# Fitting a Minibinder to a Mixed Aromatic and Charged Surface

The site on bis(5'-nucleosyl)-tetraphosphatase [asymmetrical] poses a problem of mixed chemistry. Its strands display aromatic rings beside arginines and lysines, so a binder must cover nonpolar surface without burying charges unpaired.

Target sequence: MAREISAGVILFRRTPEPHYLLLHYESGHWDFPKGHIEPGEDAQQTAMRELKEETGISDLSFVDGYKQSLRYFFRQKGIGIFKLVIYFLAETDWSEVSLSDEHIGFDWLPYDLAMSRLTFKNSQDLLAQAHEHLRAARPSGQGDE

Starting minibinder, 73 residues: QELTLKELLARADVIVNENFPDKPDGPAEPELSPENREMLNRFEDAADRYEAENGPLPRDEDGRGVLPESVLQ

In silico complex, binder last:
Amino acid sequence: MAREISAGVILFRRTPEPHYLLLHYESGHWDFPKGHIEPGEDAQQTAMRELKEETGISDLSFVDGYKQSLRYFFRQKGIGIFKLVIYFLAETDWSEVSLSDEHIGFDWLPYDLAMSRLTFKNSQDLLAQAHEHLRAARPSGQGDE
Amino acid sequence: QELTLKELLARADVIVNENFPDKPDGPAEPELSPENREMLNRFEDAADRYEAENGPLPRDEDGRGVLPESVLQ
Repeated sequence: MAREISAGVILFRRTPEPHYLLLHYESGHWDFPKGHIEPGEDAQQTAMRELKEETGISDLSFVDGYKQSLRYFFRQKGIGIFKLVIYFLAETDWSEVSLSDEHIGFDWLPYDLAMSRLTFKNSQDLLAQAHEHLRAARPSGQGDE
Repeated sequence: QELTLKELLARADVIVNENFPDKPDGPAEPELSPENREMLNRFEDAADRYEAENGPLPRDEDGRGVLPESVLQ
């Protein structure tokens, strides 16, 4: 069995409610941007680099207090894989997406549509936690009133 | 009885090869016996403790963590 460690980002825009970036992977599933951690990187550096490589987006602000992980198993070419993915939450004002060859589409979706679009329950759980985090944080004073 | 990380890895490898899909599609949720699920949980916890104490595993050409030969001996 081998160990994979990746990092990714739940990226959103406010218009005025959060719209989350989902990527359509060549394998057919919908998920957040992510990729393998390279030597000498921490998880946050990886998440930023992979986002830029996959979408062209490099202008973002991380939301404090959100750092979540997924752990799961699968097989690849007859080898068992134990995978960890570390996710951050970030906001961008940038809406243009330049997909890499590994992806066949993208969408910016409001919460309910993003939840329906995500292929895996674990990714849906991450988004639910991210969405609740944004509501509790009251980032523009909308909940203070 | 506490199992070593090497013993837990060997048991987890069998469970994963017998029950999980051969696809990089992301999280899978196969039906597992309570005993198999417990064994995977023990492996996950042992692997996390090892990395917390020893730092990230060295990586192969594909970026996958490889347990040091000293742990596998």

The binder meets this site with two helices and their adjoining loops. Each step edits the best design so far, called the parent, and is compared with it. Every structure and outcome here is computed, and none is measured in a laboratory.

## Step 1: L40V and R64K

Binder Leu40, in helix 2, rests against target Phe73. Binder Arg64, in a loop, touches target Ala2 and Ile81, forms a salt bridge with Glu4 and hydrogen-bonds to Gln76. The prediction for this pair: a far worse binder. No reliable complex emerges. Shortening the leucine or losing arginine's branched guanidinium group could be responsible.

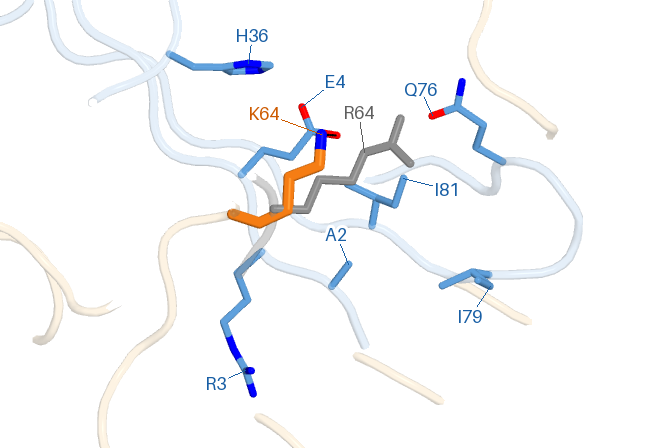
R64K near target Glu4, Gln76 and Ile81, with the old side chain gray, the new one orange and target residues blue. In every panel, a dashed line is a polar contact in that particular model; the text goes by what most predictions agree on, which may be fewer bonds.

## Step 2: V16K and F43I

Binder Val16 (helix 1) and Phe43 (helix 2) both touch target Met1 and Phe73, and Phe43 also reaches target Phe82. Predicted engagement of the target wanes sharply, and the variant cannot be placed with confidence. Plausibly, this nonpolar patch disfavors an added charge, a missing ring, or both.

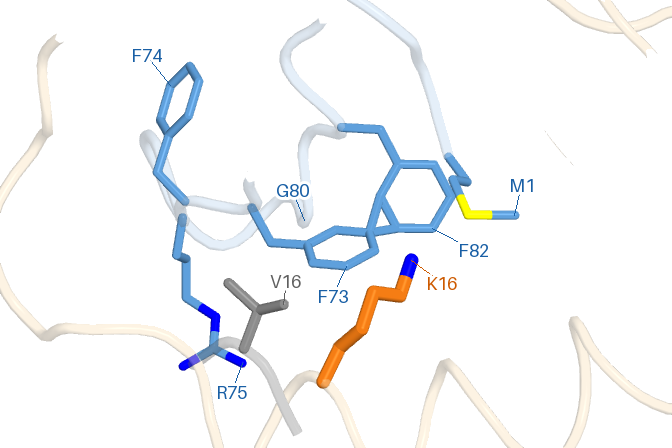
V16K beside target Met1, Phe73 and Phe82.

## Step 3: P21W and L40F

The binder's loop residue Pro21 shares a backbone hydrogen bond with target Arg75, while its Leu40 meets target Phe73. In silico, these edits should greatly lower affinity. The binding geometry is uncertain, though lost proline rigidity and crowding by larger rings are possible causes.

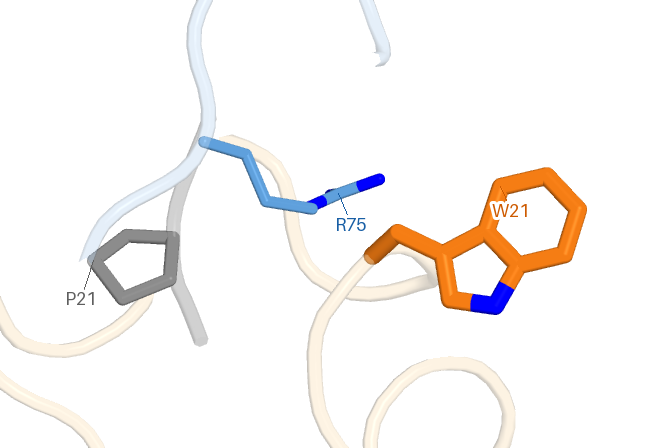
P21W near target Arg75, with the variant overlaid on the parent's pose.

## Step 4: E29R and R64K

Binder Glu29, in a loop, only grazes target Lys121 and Asn122, whereas binder Arg64 pairs with target Glu4. According to the prediction, the edits make the binder far worse at holding the target, with no dependable arrangement. R64K is shared with step 1 and so falls under suspicion, but the charge reversal may also matter.

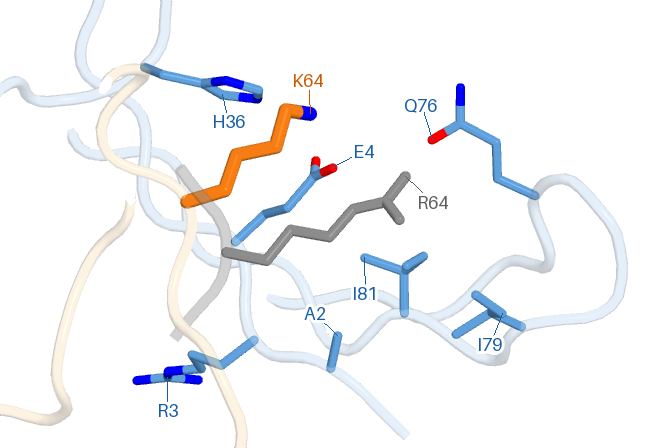
R64K near target Glu4 and Gln76, superimposed on the parent's pose.

## Step 5: E29M and L40F

Binder Glu29 sits at the fringe near target Asn122, and binder Leu40 covers part of target Phe73. Compared with the parent, the pair produces much looser predicted binding, and its contacts cannot be assigned. L40F now appears in two poor variants, suggesting that a ring may fit badly there.

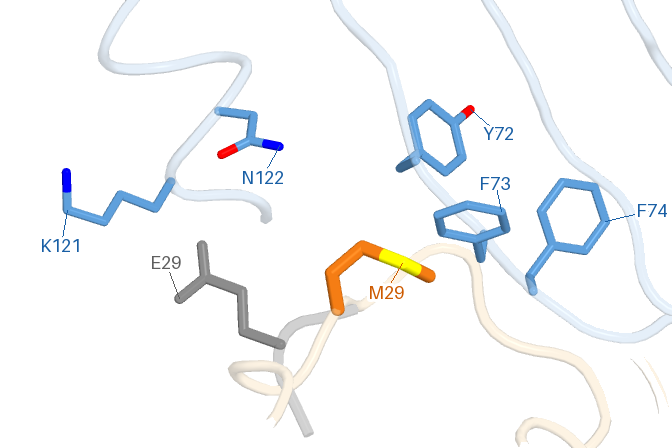
E29M near target Tyr72, Lys121 and Asn122, overlaid on the parent's pose.

## Step 6: E51F and R64K

Both original binder residues make salt bridges, Glu51 from helix 2 to target Arg3 and Arg64 to target Glu4. The computed result: a much worse binder, without a trustworthy placement. Phenylalanine cannot replace a carboxylate, so disrupted charge pairing is a reasonable inference.

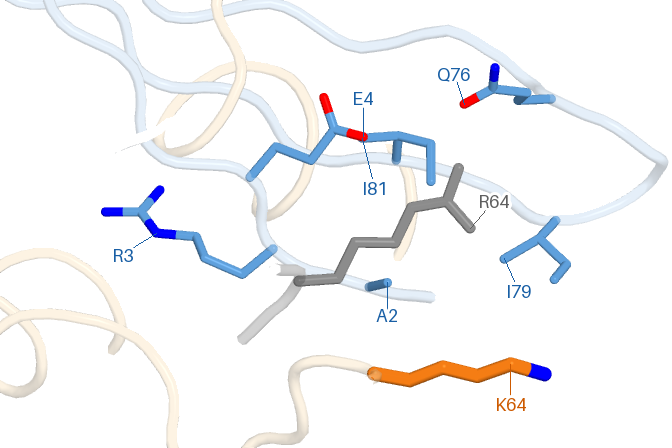
R64K beside target Arg3, Glu4 and Gln76, shown in the parent's pose.

## Step 7: D13F and P21W

Binder Asp13, in helix 1, touches target Met1 and hydrogen-bonds to its backbone. Binder Pro21 bonds through its backbone to target Arg75. Modelled engagement falls steeply, leaving no convincing complex. Phenylalanine cannot supply aspartate's hydrogen bond, although P21W, shared with step 3, could equally explain the loss.

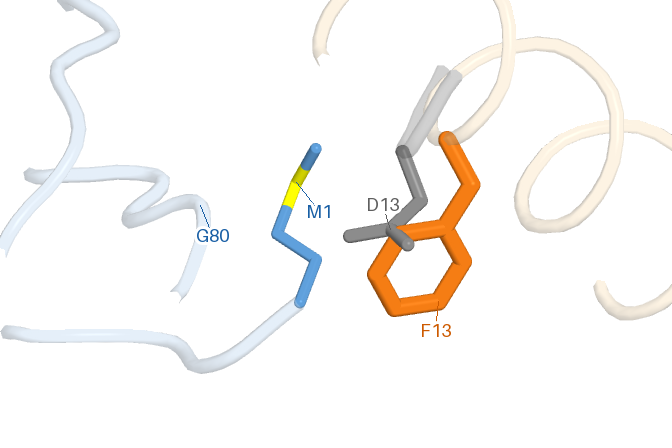
D13F near target Met1 and Gly80, superimposed on the parent's pose.

## Step 8: V16W

Binder Val16 nestles against target Met1 and Phe73. In silico, V16W should lower affinity drastically. No reliable contacts emerge, but this single edit locates the problem. Since tryptophan is also hydrophobic, its bulk is the likely fault.

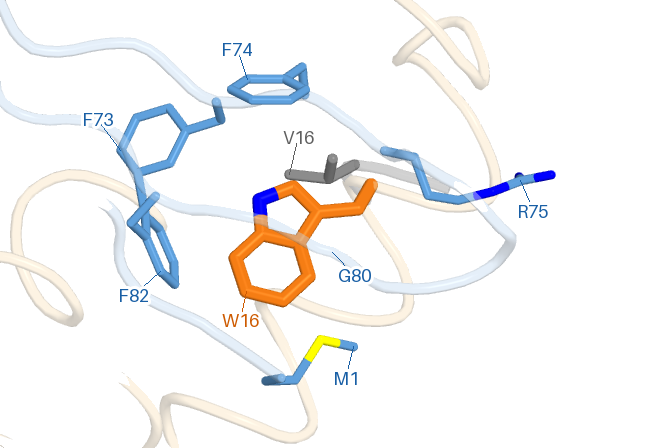
V16W among target Met1, Phe73 and Phe82.

## Step 9: D13L and R64Q

Binder Asp13 bonds to the backbone of target Met1, and binder Arg64 links target Glu4 and Gln76. The prediction makes this variant far worse at holding the target and leaves its position unresolved. Both edits remove charged groups, so either set of polar interactions may be missed.

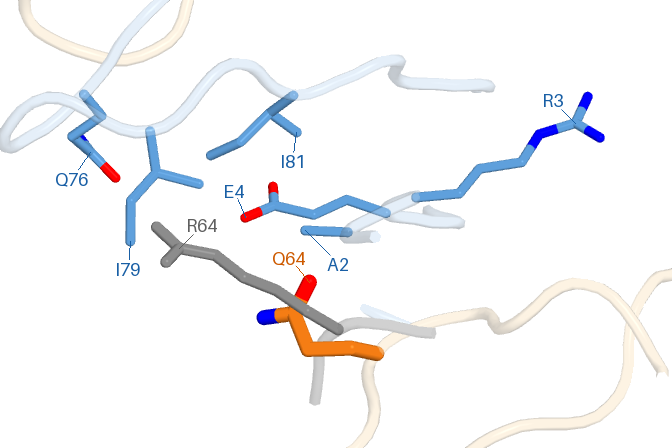
R64Q near target Glu4, Gln76 and Ile81.

## Step 10: L9Y

Binder Leu9, in helix 1, scarcely reaches target Met1. Compared with the parent, L9Y produces tighter predicted binding and is carried forward. Tyr9 lies against that methionine, probably because its longer side chain spans the gap, and aromatic rings associate well with sulfur.

Elsewhere, binder Pro24 gains a backbone hydrogen bond to target Gln76, and binder Asp25 a salt bridge to target Lys34. Binder Arg59 loses its bond to target Ile37.

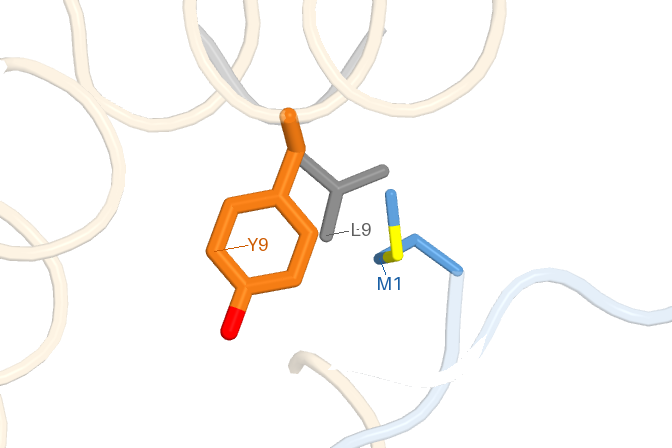
L9Y beside target Met1.

## Step 11: F20R

In the new parent, loop residue Phe20 contacts target Phe73 and Phe74, and its backbone bonds to target Arg75. The prediction for F20R: a far worse binder. No credible complex is found, presumably because a flexible, charged chain substitutes poorly for a ring among aromatic neighbors.

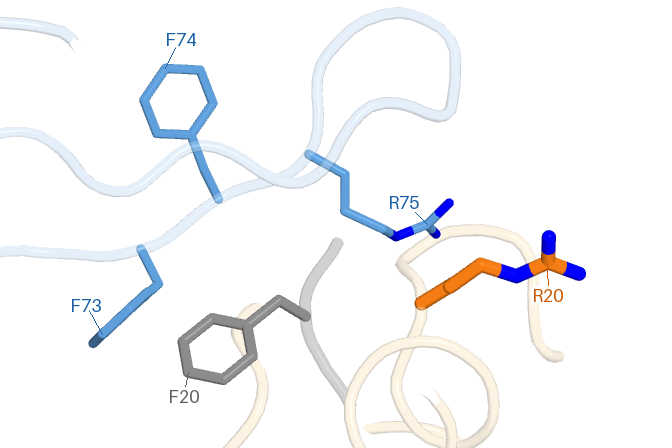
F20R near target Phe73, Phe74 and Arg75, overlaid on the parent's pose.

## Step 12: A47S

Binder Ala47, in helix 2, brushes target Phe82. Predicted engagement by the A47S variant persists essentially unchanged, and the parent is kept. Ser47 only skims target Arg3 and Phe82, while contacts elsewhere come and go. This lightly engaged position apparently accepts either small residue.

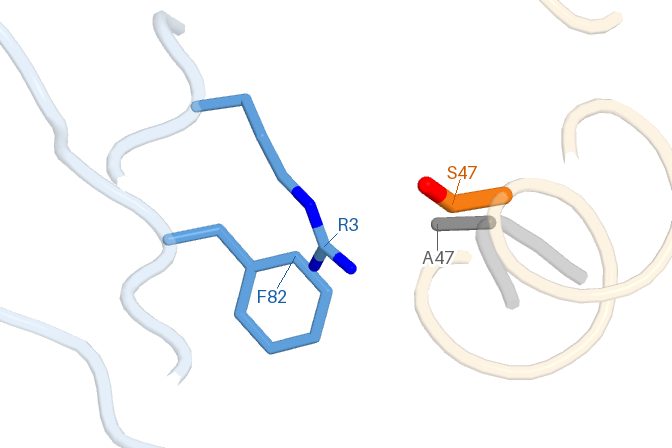
A47S near target Arg3 and Phe82.

## Step 13: D22E and E44M

The binder's loop residue Asp22 touches target Arg75 and Gln76 and hydrogen-bonds to the backbone of Lys77 and Gly78. Binder Glu44, in helix 2, lies against target Arg71, Phe73 and Phe82. In silico, the pair should raise affinity, and this variant becomes the parent.

Glu22 keeps those contacts, adding a salt bridge to target Arg75 and packing against Lys77. Met44 retains the same three neighbors and may suit the two rings better than a carboxylate does. Neither edit can be credited alone.

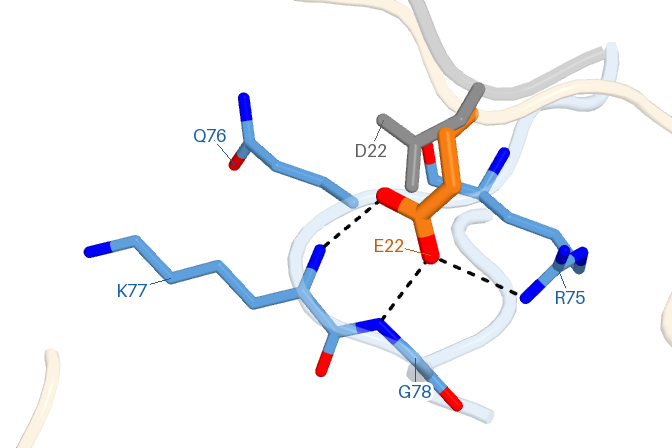
D22E beside target Arg75, Gln76, Lys77 and Gly78.

## Step 14: E22D and A28D

Binder Glu22, which engages target Arg75 through Gly78, returns to aspartate. Ala28, in the same binder loop, makes only glancing contact with target Phe73. According to the prediction, these edits make the binder better at holding the target, and both are carried forward.

Asp22 keeps the salt bridge, so glutamate's extra length appears unnecessary. Asp28 meets target Phe120, and binder Ala12, Pro27 and Glu29 gain contacts with target Met1, Asn122 and Tyr72, respectively. The loop may be better seated overall, although binder Pro21 loses its backbone bond.

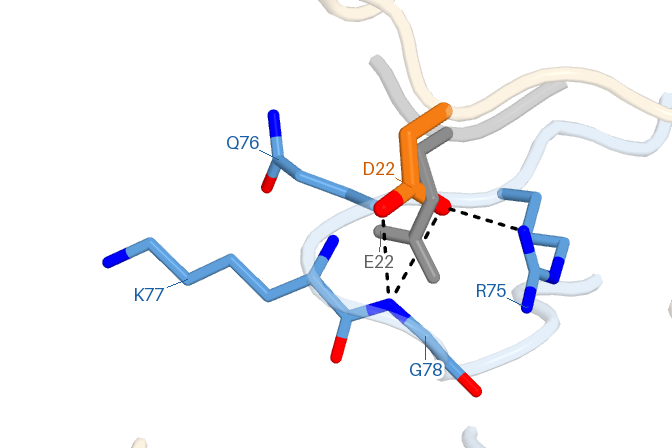
E22D beside target Arg75, Gln76, Lys77 and Gly78.

## Step 15: P27R and F43Y

The binder's loop residue Pro27 sits against target Leu70, Tyr72, Phe120 and Asn122, and its Phe43 against target Met1, Phe73 and Phe82. Relative to the parent, the pair produces looser modelled binding. Tyr43 keeps all three partners, but Arg27 retains only Phe120, and binder Asp22 loses its salt bridge. Lost proline packing is a plausible cause, though the added hydroxyl may contribute.

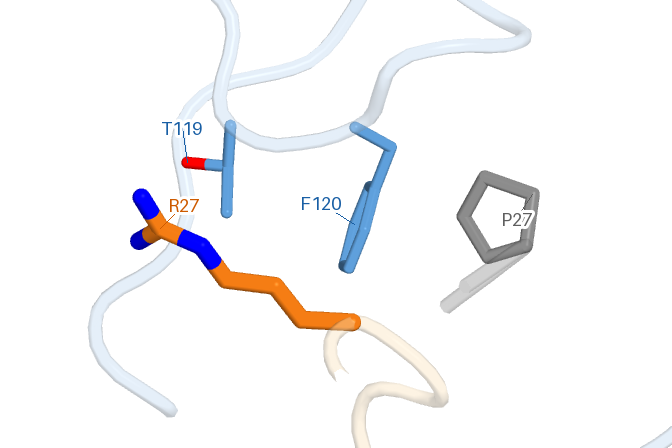
P27R near target Thr119 and Phe120, with the parent overlaid on the variant's pose.

## Step 16: A12F

Binder Ala12, in helix 1, touches only target Met1. The computed verdict on A12F: a much worse binder. Phe12 reaches target Met1, Phe73, Gly80 and Phe82, but binder Val16 loses its hold on the first two. The ring seems to displace existing packing, showing that more contacts at one position need not improve an interface.

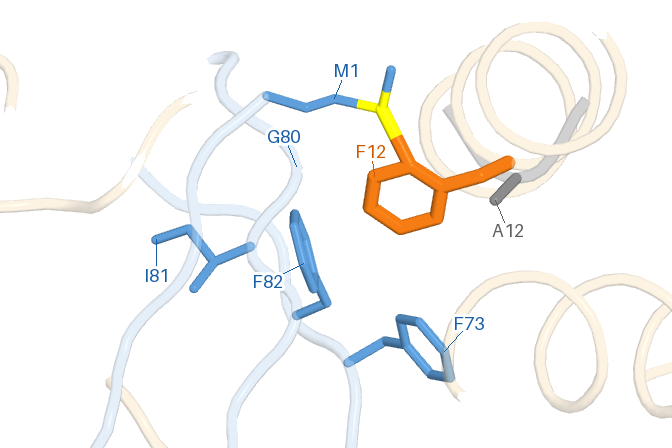
A12F among target Met1, Phe73, Gly80 and Phe82.

## Step 17: F20E and D22W

Binder Phe20 rests on target Phe73 and Arg75, while binder Asp22 pairs with that arginine and bonds to the adjoining loop backbone. Predicted engagement wanes severely, and no placement is secure. The edits probably mismatch both environments, putting charge beside a ring and a ring where a carboxylate accepts hydrogen bonds.

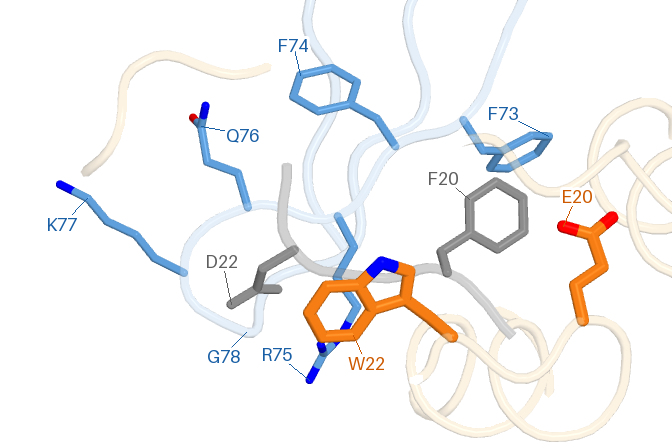
F20E and D22W near target Phe73, Arg75 and Lys77, overlaid on the parent's pose.

## Step 18: D13G and E29D

Binder Asp13 touches target Met1, and binder Glu29 now contacts target Tyr72 and bonds to the backbone of Phe73. In silico, the edits should greatly lower affinity. Without a reliable complex the cause is conjectural: glycine may destabilize helix 1, or aspartate may be too short for the backbone bond.

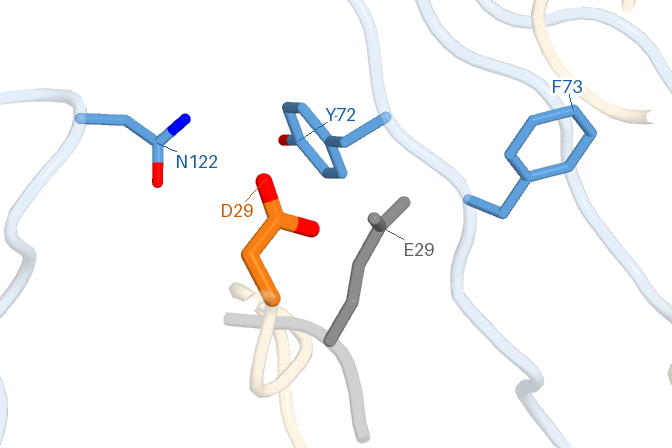
E29D near target Tyr72, Phe73 and Asn122, superimposed on the parent's pose.

## The final design and what the target wants

The best design is the variant from step 14. It carries L9Y, A28D and E44M and is predicted to bind far better than the start.

Final sequence: QELTLKELYARADVIVNENFPDKPDGPDEPELSPENREMLNRFMDAADRYEAENGPLPRDEDGRGVLPESVLQ

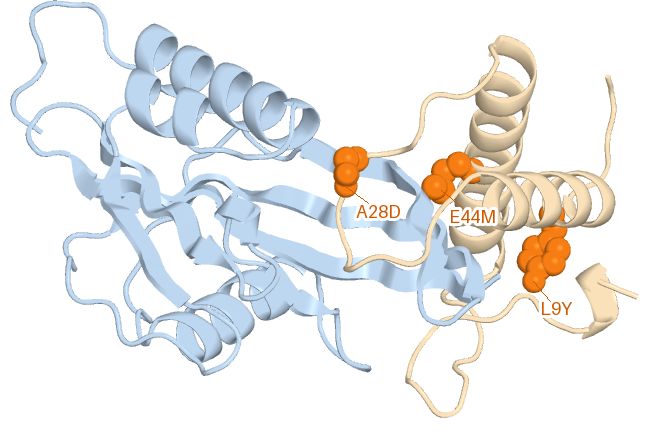
The final complex, with the target pale blue, the binder pale orange and side chains that differ from the start as orange spheres.

The predictions favor a closely fitted nonpolar cover over target Met1, Phe73 and Phe82. On the binder, single edits support tyrosine at 9, a small residue at 12, compact valine at 16 and phenylalanine at 20. Leu40, Phe43 and Met44 complete the cover, although their evidence comes from paired edits. Position 47 accepts alanine or serine.

Around this patch, the favored design matches the target's charges. Binder Asp22 pairs with target Arg75, and binder Asp25 with target Lys34 and Lys83. Binder Asp45, Asp48 and Glu51 together meet target Arg71 and Arg3, while binder Arg64 pairs with target Glu4. The binder's Pro27, Asp28 and Glu29 extend the interface across target Tyr72 and Phe120.

The predictions argue most directly against bulky rings at binder positions 12 and 16 and a charge at 20. Every variant replacing binder Asp13, Pro21, Glu29, Leu40 or Arg64 also fares far worse, always alongside another edit, so these residues are best kept until examined singly.